The target was a helix-turn-helix domain-containing protein from Streptomyces.

Target sequence (residues named without a prefix): MPQGDKRSRRPVGYVLEGTWPGAVLDDHHGARVAQEVAARLRKVVDANGWSMVEVARRTGIDRLTVTRVLAGEVWPDLLTIATLEKTLDVDLWPGREPGNPPR

Starting antibody Fv (heavy chain H: and light chain L:, each numbered sequentially): VH: QVQLVQSGAEVKKPGSSVKVSCKASGGTSSSSLFSWVRQAPGQGLEYLGEVFPTAQLTNYNKKFKGRVTITADKSTSTAYMELSSLRSEDTAVYYCARDTDPIDPDEPAEFYWGQGTMVTVSS VL: DVVMTQSPLSLPVTLGQPASISCRSSQSLEDIYGEYNLNWFQQRPGQSPRRLIYKASNRESGVPDRFSGSGSGTDFTLKISRVEAEDVGVYYCMQSGLEPDTFGQGTKLEIK

Predicted starting complex, target first:
């Protein structure tokens, strides 16, 4: 039996040109939100010089999940986004219009 | 059907480096994780590290303290593992592994291993 | 590093009988999702490993239903309800949630 079609296309699968997360995406709102979450997360991680081990330690999220959010290889759920925001003290959710500056 | 084909066996002297390749063929474009694991003769499995080529992200087992470098070429679906400053303890079969995240809903999620590459370090 | 301890290390089993392999971690493997990043691999003689179980209890595609995984916290079990000749090999648990990924020592299953 298939594992379910909710995993059939990952956010990075909507890339038309360039390299995630800075790529141009197909017309898909959810993928654009996931792209913005990944971009903001990358920015805060880079600004603090954290390794993926340090991010996992701070957030309690396994390093593979954090890495897949950054790579666009998973759809981040509410628990993941909320935990990242709280533990890293950052706004990752862009609201209704992806591309809004973080607060 | 995804297939991982690794480069051939190598014999190396202590202090040198080895670079093992792992080419994914017949696969989808969805999964990008390549992991590296080794197995010394008659011993268990040991994780080395991994690469996500889609975002150029790597994770390494700190035990190797900069001796391991894992890279990938997305255009050829090939990952590389380079181990430097080789010691006799590094004699092992080196495996690459890749998961497939099904983009096609008719494909199962699977975890594939390469055939292994024997690296022998002897003086 | 998280230490993964398997028991027994050698497991002779009569064909058709059940087998059970224990894996204990030095730290809880529970993540924020309430899941356990614990995997079971099988390595048949002369072959590459293959994954049997992921997230403690989920069978990989193509793995027979006689294989099952269970456990929580630090204690995990792989069970084979009826051992077949093809089940000969070494079984490894592995945690993938805490850096670095670490394996148990392996359990060699043999037909007696």
């Amino acid at each position: 039996m298939p594992q379910g079609d909710k995993r059939s296309r990952r956010p990075v699968g909507y890339v038309l040109e360039g390299t995630w997360p800075g790529a141009v995406l197909d017309d898909h709102h959810g993928a654009r939100v996931a792209q913005e979450v990944a971009a903001r997360l990358r920015k805060v991680v880079d600004a603090n010089g954290w390794s993926m081990v340090e991010v996992a330690r701070r957030t309690g999220i396994d390093r593979l999940t954090v890495t897949r959010v950054l790579a666009g290889e998973v759809w981040p759920d509410l628990l993941t986004i909320a935990t990242l925001e709280k533990t890293l003290d950052v706004d990752l959710w862009p609201g209704r219009e992806p591309g809004n500056p973080p607060r | 059907q995804v297939q991982l084909v690794q480069s051939g066996a190598e014999v190396k002297k202590p202090g040198s480096s080895v670079k093992v390749s792992c080419k994914a063929s017949g696969g989808t474009s969805s999964s990008s994780l390549f992991s590296w694991v080794r197995q010394a003769p008659g011993q268990g499995l040991e994780y080395l590290g991994e690469v996500f080529p889609t975002a150029q992200l790597t994770n390494y087992n700190k035990k190797f303290k900069g001796r391991v470098t894992i890279t990938a070429d997305k255009s050829t679906s090939t990952a590389y593992m380079e181990l430097s400053s080789l010691r006799s303890e590094d004699t092992a079969v080196y495996y690459c592994a890749r998961d497939t995240d099904p983009i096609d809903p008719d494909e199962p999620a699977e975890f594939y291993w390469g055939q292994g590459t024997m690296v022998t370090v002897s003086s | 590093d998280v230490v993964m301890t398997q028991s027994p290390l050698s497991l002779p089993v009569t064909l058709g009988q059940p087998a059970s392999i224990s894996c204990r971690s030095s730290q809880s493997l529970e993540d924020i999702y309430g899941e356990y990043n614990l995997n079971w691999f099988q390595q048949r003689p002369g072959q590459s490993p293959r994954r049997l179980i992921y997230k403690a209890s989920n069978r990989e595609s193509g793995v027979p239903d006689r294989f099952s995984g269970s456990g929580s916290g630090t204690d995990f079990t792989l069970k084979i309800s009826r051992v077949e000749a093809e089940d000969v090999g070494v079984y490894y648990c592995m945690q993938s949630g805490l850096e670095p990924d670490t394996f148990g020592q392996g359990t060699k299953l043999e037909i007696k």

All structures and outcomes here are a model's predictions, plausible but never measured.

## Mutant 1: H:E50V and H:T54L

In a word, the prediction for H:E50V with H:T54L was worse. Both mutations replaced polar CDR-H2 side chains with hydrophobic ones. Neither the mutant nor the starting design docked convincingly, so contacts could not explain the loss. The starting design remained the template, the best design so far.

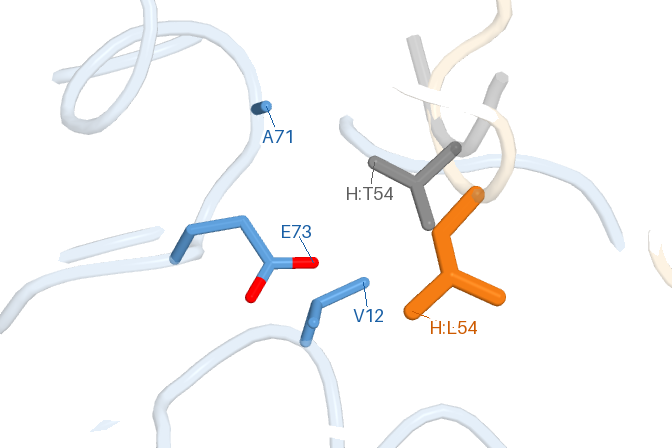
H:T54L, with the old side chain gray, the new one orange, and target Val12, Ala71 and Glu73 blue. The close-ups each come from a single predicted structure, whose polar contacts are dashed; the discussion ignores those that don't recur across predictions.

## Mutant 2: H:A55S and H:D101N

Consider H:A55S with H:D101N: predicted affinity was about level with the template's. Adding a hydroxyl in CDR-H2 and removing a charge in CDR-H3 left the binding mode undefined, and neither mutation was kept.

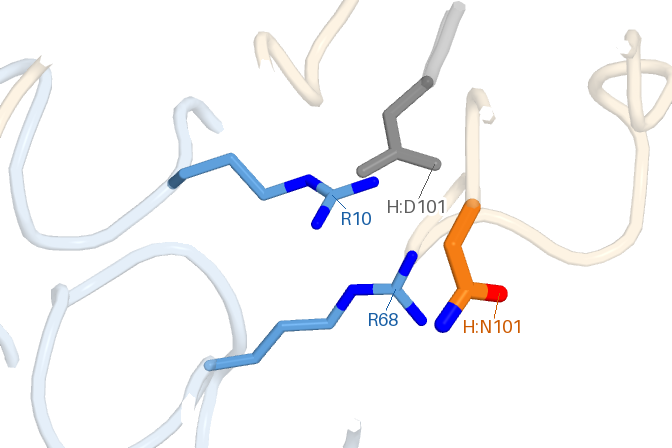
H:D101N with target Arg10 and Arg68, the old binder laid onto the new pose.

## Mutant 3: H:F52L and H:L57I

With H:F52L and H:L57I introduced, the computed verdict was impaired binding. CDR-H2 lost an aromatic ring and gained a β-branched side chain, but without a reliable complex I could blame neither. The template stayed.

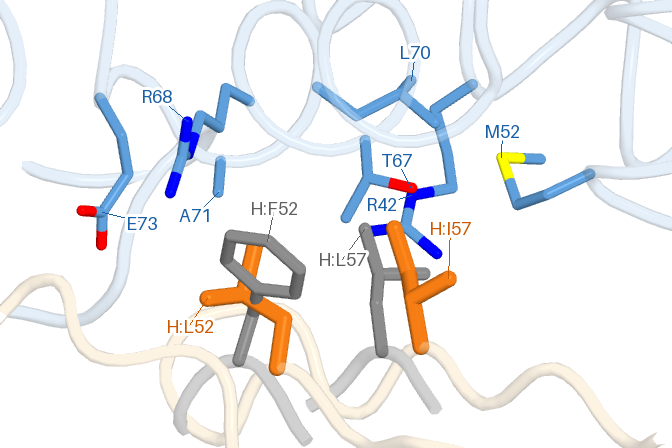
H:F52L and H:L57I with target residues including Met52, Thr67, Arg68 and Glu73.

## Mutant 4: L:L98P

Versus the template, L:L98P was predicted to be the weaker binder. Proline restricts the backbone and may have constrained CDR-L3 unhelpfully in this background, though the docking was too uncertain to say. It was set aside.

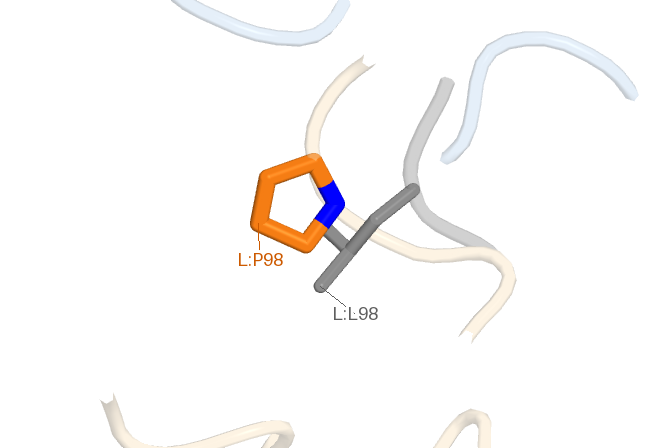
L:L98P, with no target residue close enough to draw.

## Mutant 5: L:Y33Q

The L:Y33Q mutant was expected to associate less readily than the template. A flexible amide replaced an aromatic ring in CDR-L1, again with no trustworthy contacts to interpret. The tyrosine was retained.

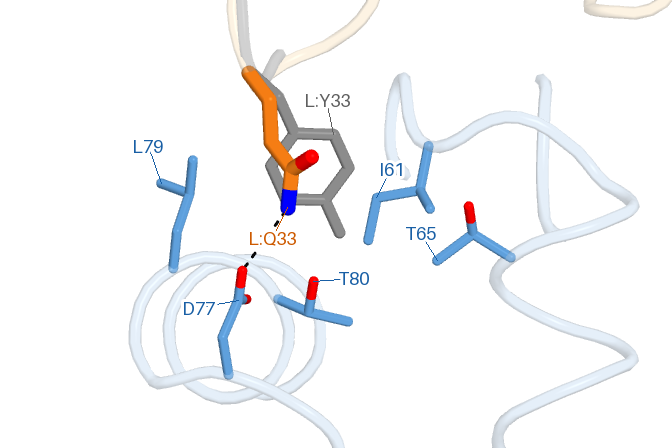
L:Y33Q with target Ile61, Thr65, Asp77, Leu79 and Thr80.

## Mutant 6: L:G97Y

In modelled binding, L:G97Y outperformed the template by a wide margin. For the first time the Fv settled into a well-defined pose. In CDR-L3, L:Tyr97 lay against target Gly60 and Asp62, and its main chain hydrogen-bonded to that of Arg63.

A glycine leaves the target's backbone exposed, offering a good seat for a flat ring. Replacing the antibody's own glycine probably also stiffened CDR-L3. This mutant became the template.

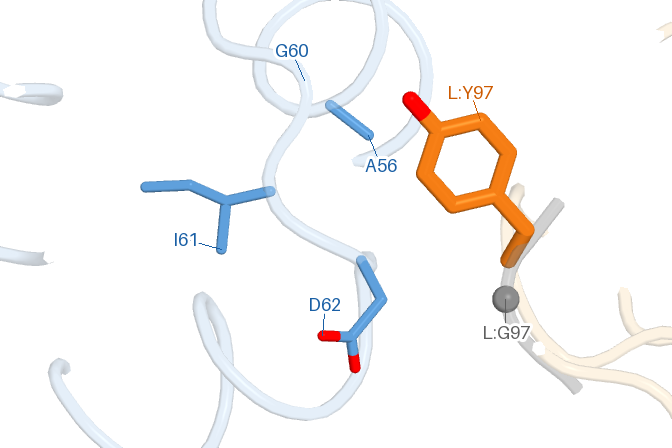
L:G97Y with target Ala56, Gly60, Ile61 and Asp62.

## Mutant 7: L:Y97G and L:L98V

If I had to sum up L:Y97G with L:L98V, the prediction was far worse. In the template, L:Tyr97 had covered Gly60 and Asp62 while L:Leu98 rested on the helical Val53 and Ala56. With both changed, the defined pose disappeared. I suspected the missing ring, since the starting design had also lacked both ring and pose, but the valine's share could not be separated. Both mutations were discarded.

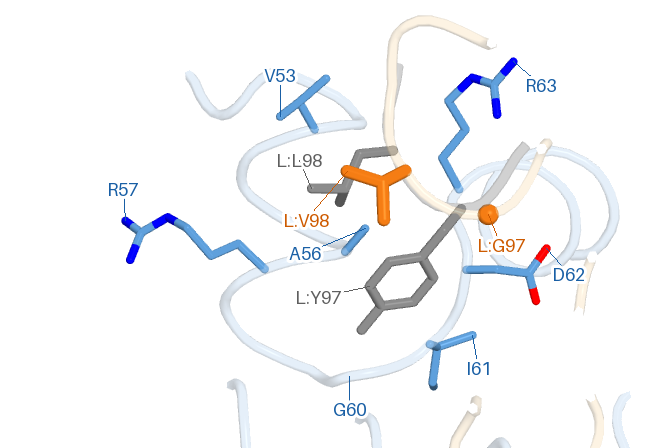
L:Y97G and L:L98V with target residues including Val53, Ala56, Gly60 and Asp62.

## Mutant 8: L:P100S

Take L:P100S: relative to the template, predicted affinity was raised. The proline had made no persistent contact, and the serine only grazed Arg63, so the benefit was probably indirect, perhaps from a relaxed CDR-L3.

L:Tyr97 gained a hydrogen bond to the Gly60 backbone, L:Leu98 reached Gly60, and H:Thr54 exchanged packing on Val12 for a hydrogen bond to Glu73. Hydrogen bonds from H:Asn59 to Thr67 and from L:Ile32 to Gly60 were lost. The serine was carried forward.

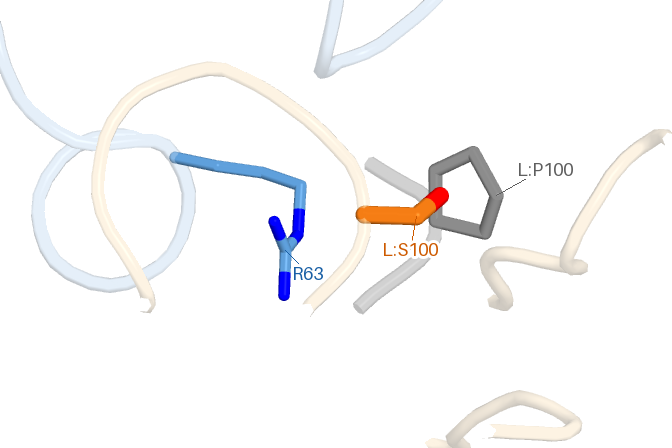
L:P100S with target Arg63.

## Mutant 9: L:Y97G

When L:Y97G was introduced alone, the predicted verdict was impairment. Glycine kept the main-chain bond to Arg63 but gave up the packing on Asp62 and the hydrogen bond to Gly60, although L:Ile32 regained its own backbone bond to Gly60.

This isolated the value of the tyrosine, which stayed. The mutant also differed from the start only by L:P100S yet held a pose, suggesting that the serine helped independently.

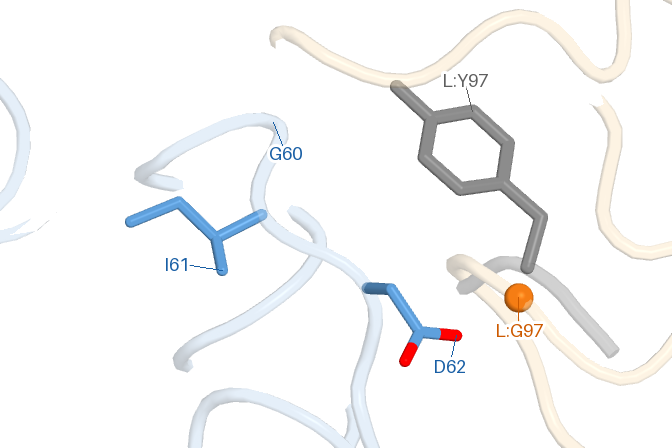
L:Y97G with target Gly60, Ile61 and Asp62.

## Mutant 10: H:A55S

Against the template, H:A55S was modelled as about an equally good binder. Either side chain sat against Ala71. A backbone hydrogen bond to Arg42 went, as did the contact of H:Pro105 with Arg7, apparently at little cost. The template was unchanged.

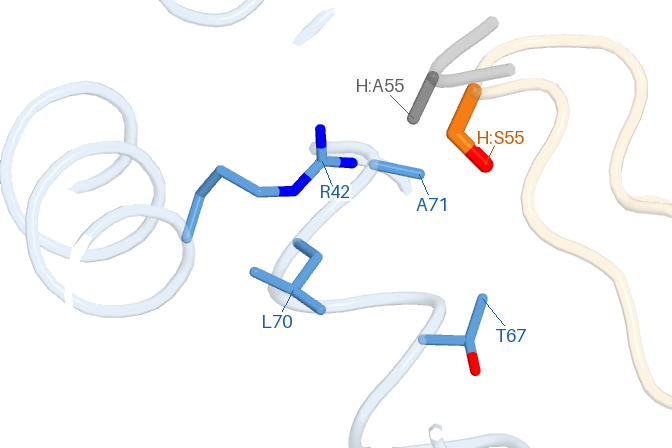
H:A55S with target Arg42, Thr67, Leu70 and Ala71.

## Mutant 11: L:S96G

The L:S96G mutant was predicted to engage the target less readily than the template. Serine had only brushed Asp62 and Leu64, whereas glycine made a backbone hydrogen bond to Arg63, and H:Leu57 picked up Met52. These gains did not explain the result; extra flexibility in CDR-L3 might. Serine was retained.

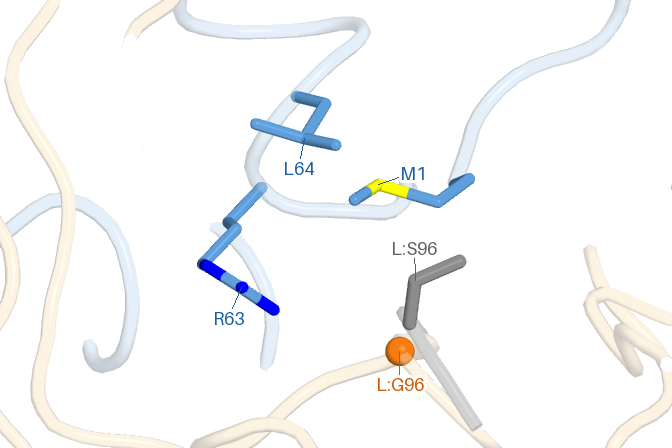
L:S96G with target Met1, Arg63 and Leu64.

## Mutant 12: L:Y33I

In computed binding, L:Y33I underperformed the template. Isoleucine still touched Leu79 but could not replace the tyrosine's hydrogen bond to Thr80. L:Ile32 came off Leu79 while regaining its backbone bond to Gly60, and L:Leu98 left Gly60. The site seemed to favor a ring with a polar tip, consistent with the earlier glutamine result, and tyrosine stayed.

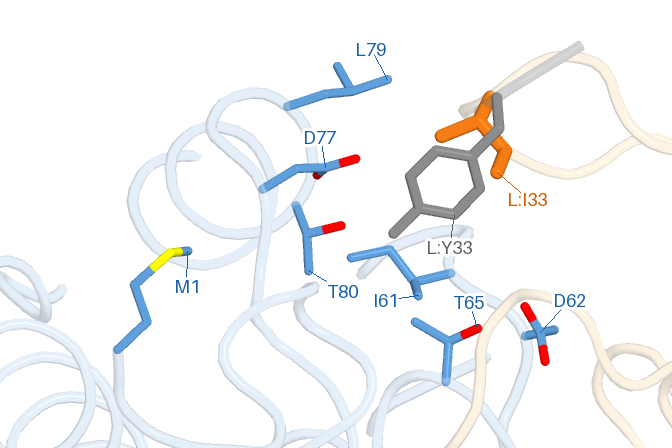
L:Y33I with target residues including Ile61, Thr65, Leu79 and Thr80.

## Mutant 13: L:D31N and L:L98P

My one word for the prediction on L:D31N with L:L98P would be better. L:Asp31 had sat close to the like-charged Asp62, and asparagine turned that likely repulsion into a hydrogen bond. L:Pro98 merely skimmed Val53, where leucine had covered Ala56 and Gly60.

L:Ile32 recovered its backbone bond to Gly60 and L:Tyr33 reached Ile61, while L:Tyr97 lost its hydrogen bonds to Gly60 and Arg63, and L:Glu35 came near Asp62. Charge relief was the tempting explanation, but neither mutation was tested alone on this template. Both were carried forward.

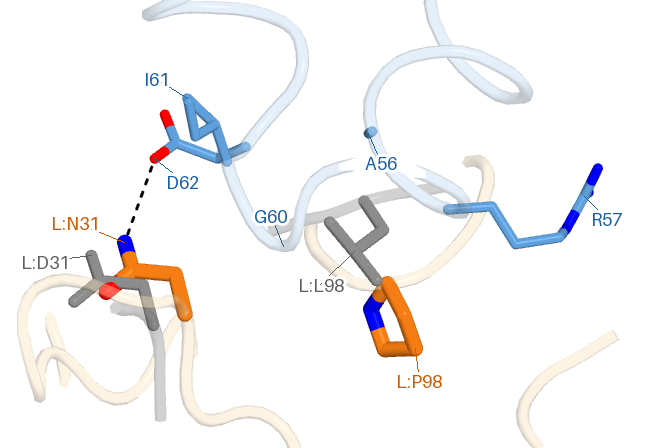
L:D31N and L:L98P with target Ala56, Arg57, Gly60, Ile61 and Asp62.

## Mutant 14: H:L33I and H:D104Y

Consider H:L33I with H:D104Y: expected affinity was essentially neither raised nor lowered. H:Ile33 packed against Arg63, Leu64 and Thr67, where leucine had scarcely met Leu64. H:Tyr104 traded the aspartate's salt bridge with Arg7 for contact with Arg10 and a hydrogen bond to the Trp75 backbone.

The pose shifted, adding heavy-chain packing on Val53, Arg63 and Arg68 but breaking the links of H:Thr54 to Glu73, H:Leu57 to Thr67 and the L:Glu99 backbone to Arg63. Gains and losses apparently cancelled, and the template stood.

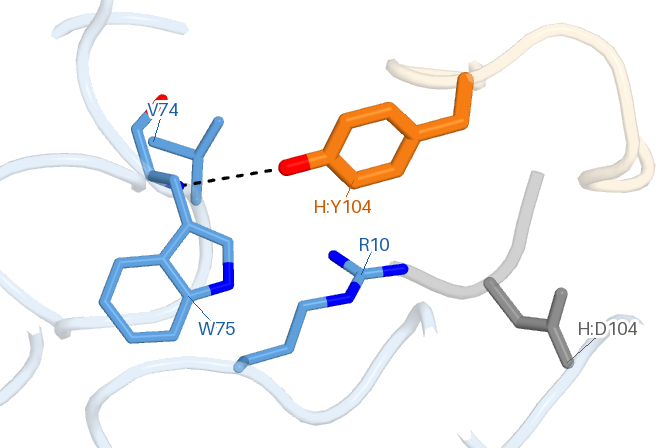
H:D104Y with target Arg10, Val74 and Trp75, the old binder laid onto the new pose.

## Mutant 15: H:I103L

With H:I103L in place, the modelled verdict for binding was no real change. Both isomers leaned on Arg10 from CDR-H3, suggesting that this contact was indifferent to branching. Isoleucine was kept.

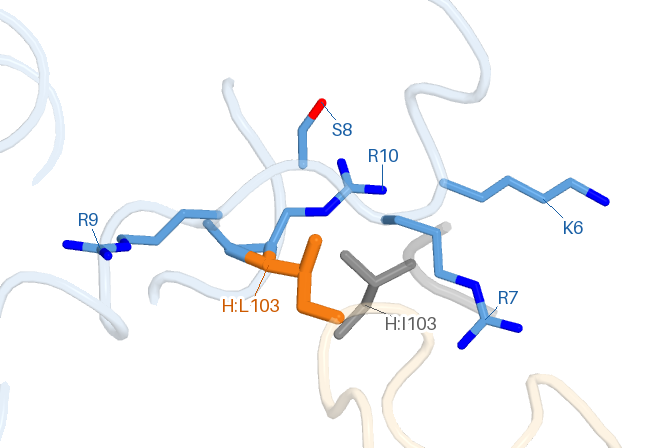
H:I103L with the target stretch from Lys6 to Arg10.

## Mutant 16: H:D104S

Versus the template, H:D104S was predicted to bind about equally well. Serine lost the salt bridge to Arg7 and found no lasting partner, and H:Leu57 slipped off Thr67. As with tyrosine here, the bridge seemed dispensable, perhaps because ion pairs with exposed loops contribute little. The mutation was not adopted.

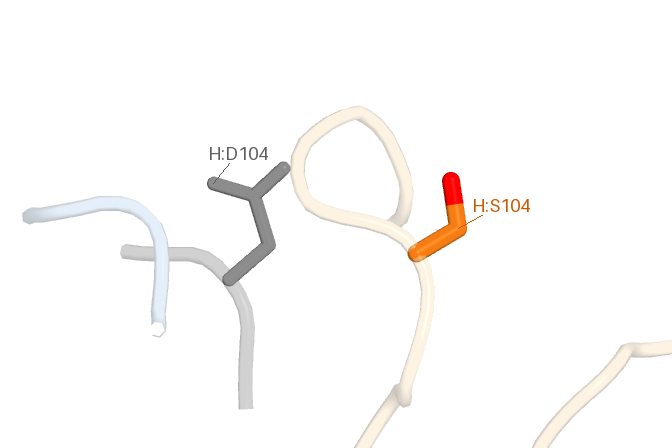
H:D104S, the old binder laid onto the new pose, with no target residue close enough to draw.

## The best design and what the target favored

Mutant 13 was the best overall, carrying L:D31N, L:G97Y, L:L98P and L:P100S. It had a confidently modelled interface and was predicted to bind far better than the start.

Final sequence: VH: QVQLVQSGAEVKKPGSSVKVSCKASGGTSSSSLFSWVRQAPGQGLEYLGEVFPTAQLTNYNKKFKGRVTITADKSTSTAYMELSSLRSEDTAVYYCARDTDPIDPDEPAEFYWGQGTMVTVSS VL: DVVMTQSPLSLPVTLGQPASISCRSSQSLENIYGEYNLNWFQQRPGQSPRRLIYKASNRESGVPDRFSGSGSGTDFTLKISRVEAEDVGVYYCMQSYPESDTFGQGTKLEIK

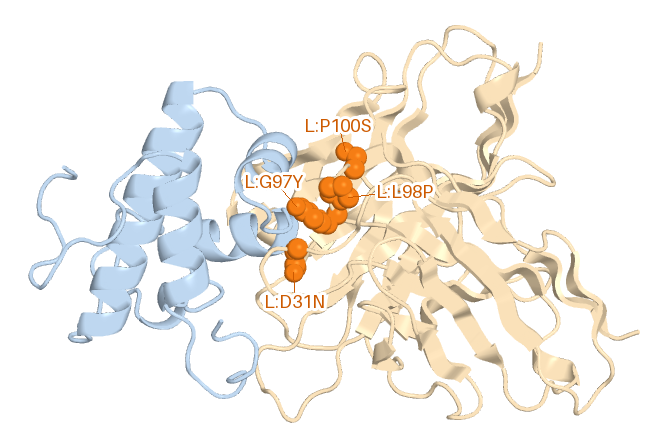
The final complex, with the target pale blue, the binder pale orange and the side chains that differ from the start as orange spheres.

Above all, the predictions favored a light chain fitted around target Gly60 to Arg63. That meant tyrosine at L:97 to cover the loop, and tyrosine at L:33 to pack on Leu79 and bond to Thr80. Serine was preferred at L:96 and L:100, as was a neutral hydrogen-bonding residue at L:31 facing Asp62, at least when paired with L:Pro98.

Around this core, H:Glu50 and L:Asp101 formed salt bridges with Arg63, and L:Glu99 with Arg57. H:Phe52 covered Leu64, Thr67 and Arg68, while H:Ser31 and H:Thr54 bonded to Glu73. These contacts argued for keeping the acids, the ring and the hydroxyls, though none was tested singly. H:55, H:103 and H:104 tolerated the substitutions tried.

The predictions disfavored glycine at L:96 or L:97, proline at L:100, loss of the L:33 tyrosine and, more tentatively, an acid at L:31 beside Asp62.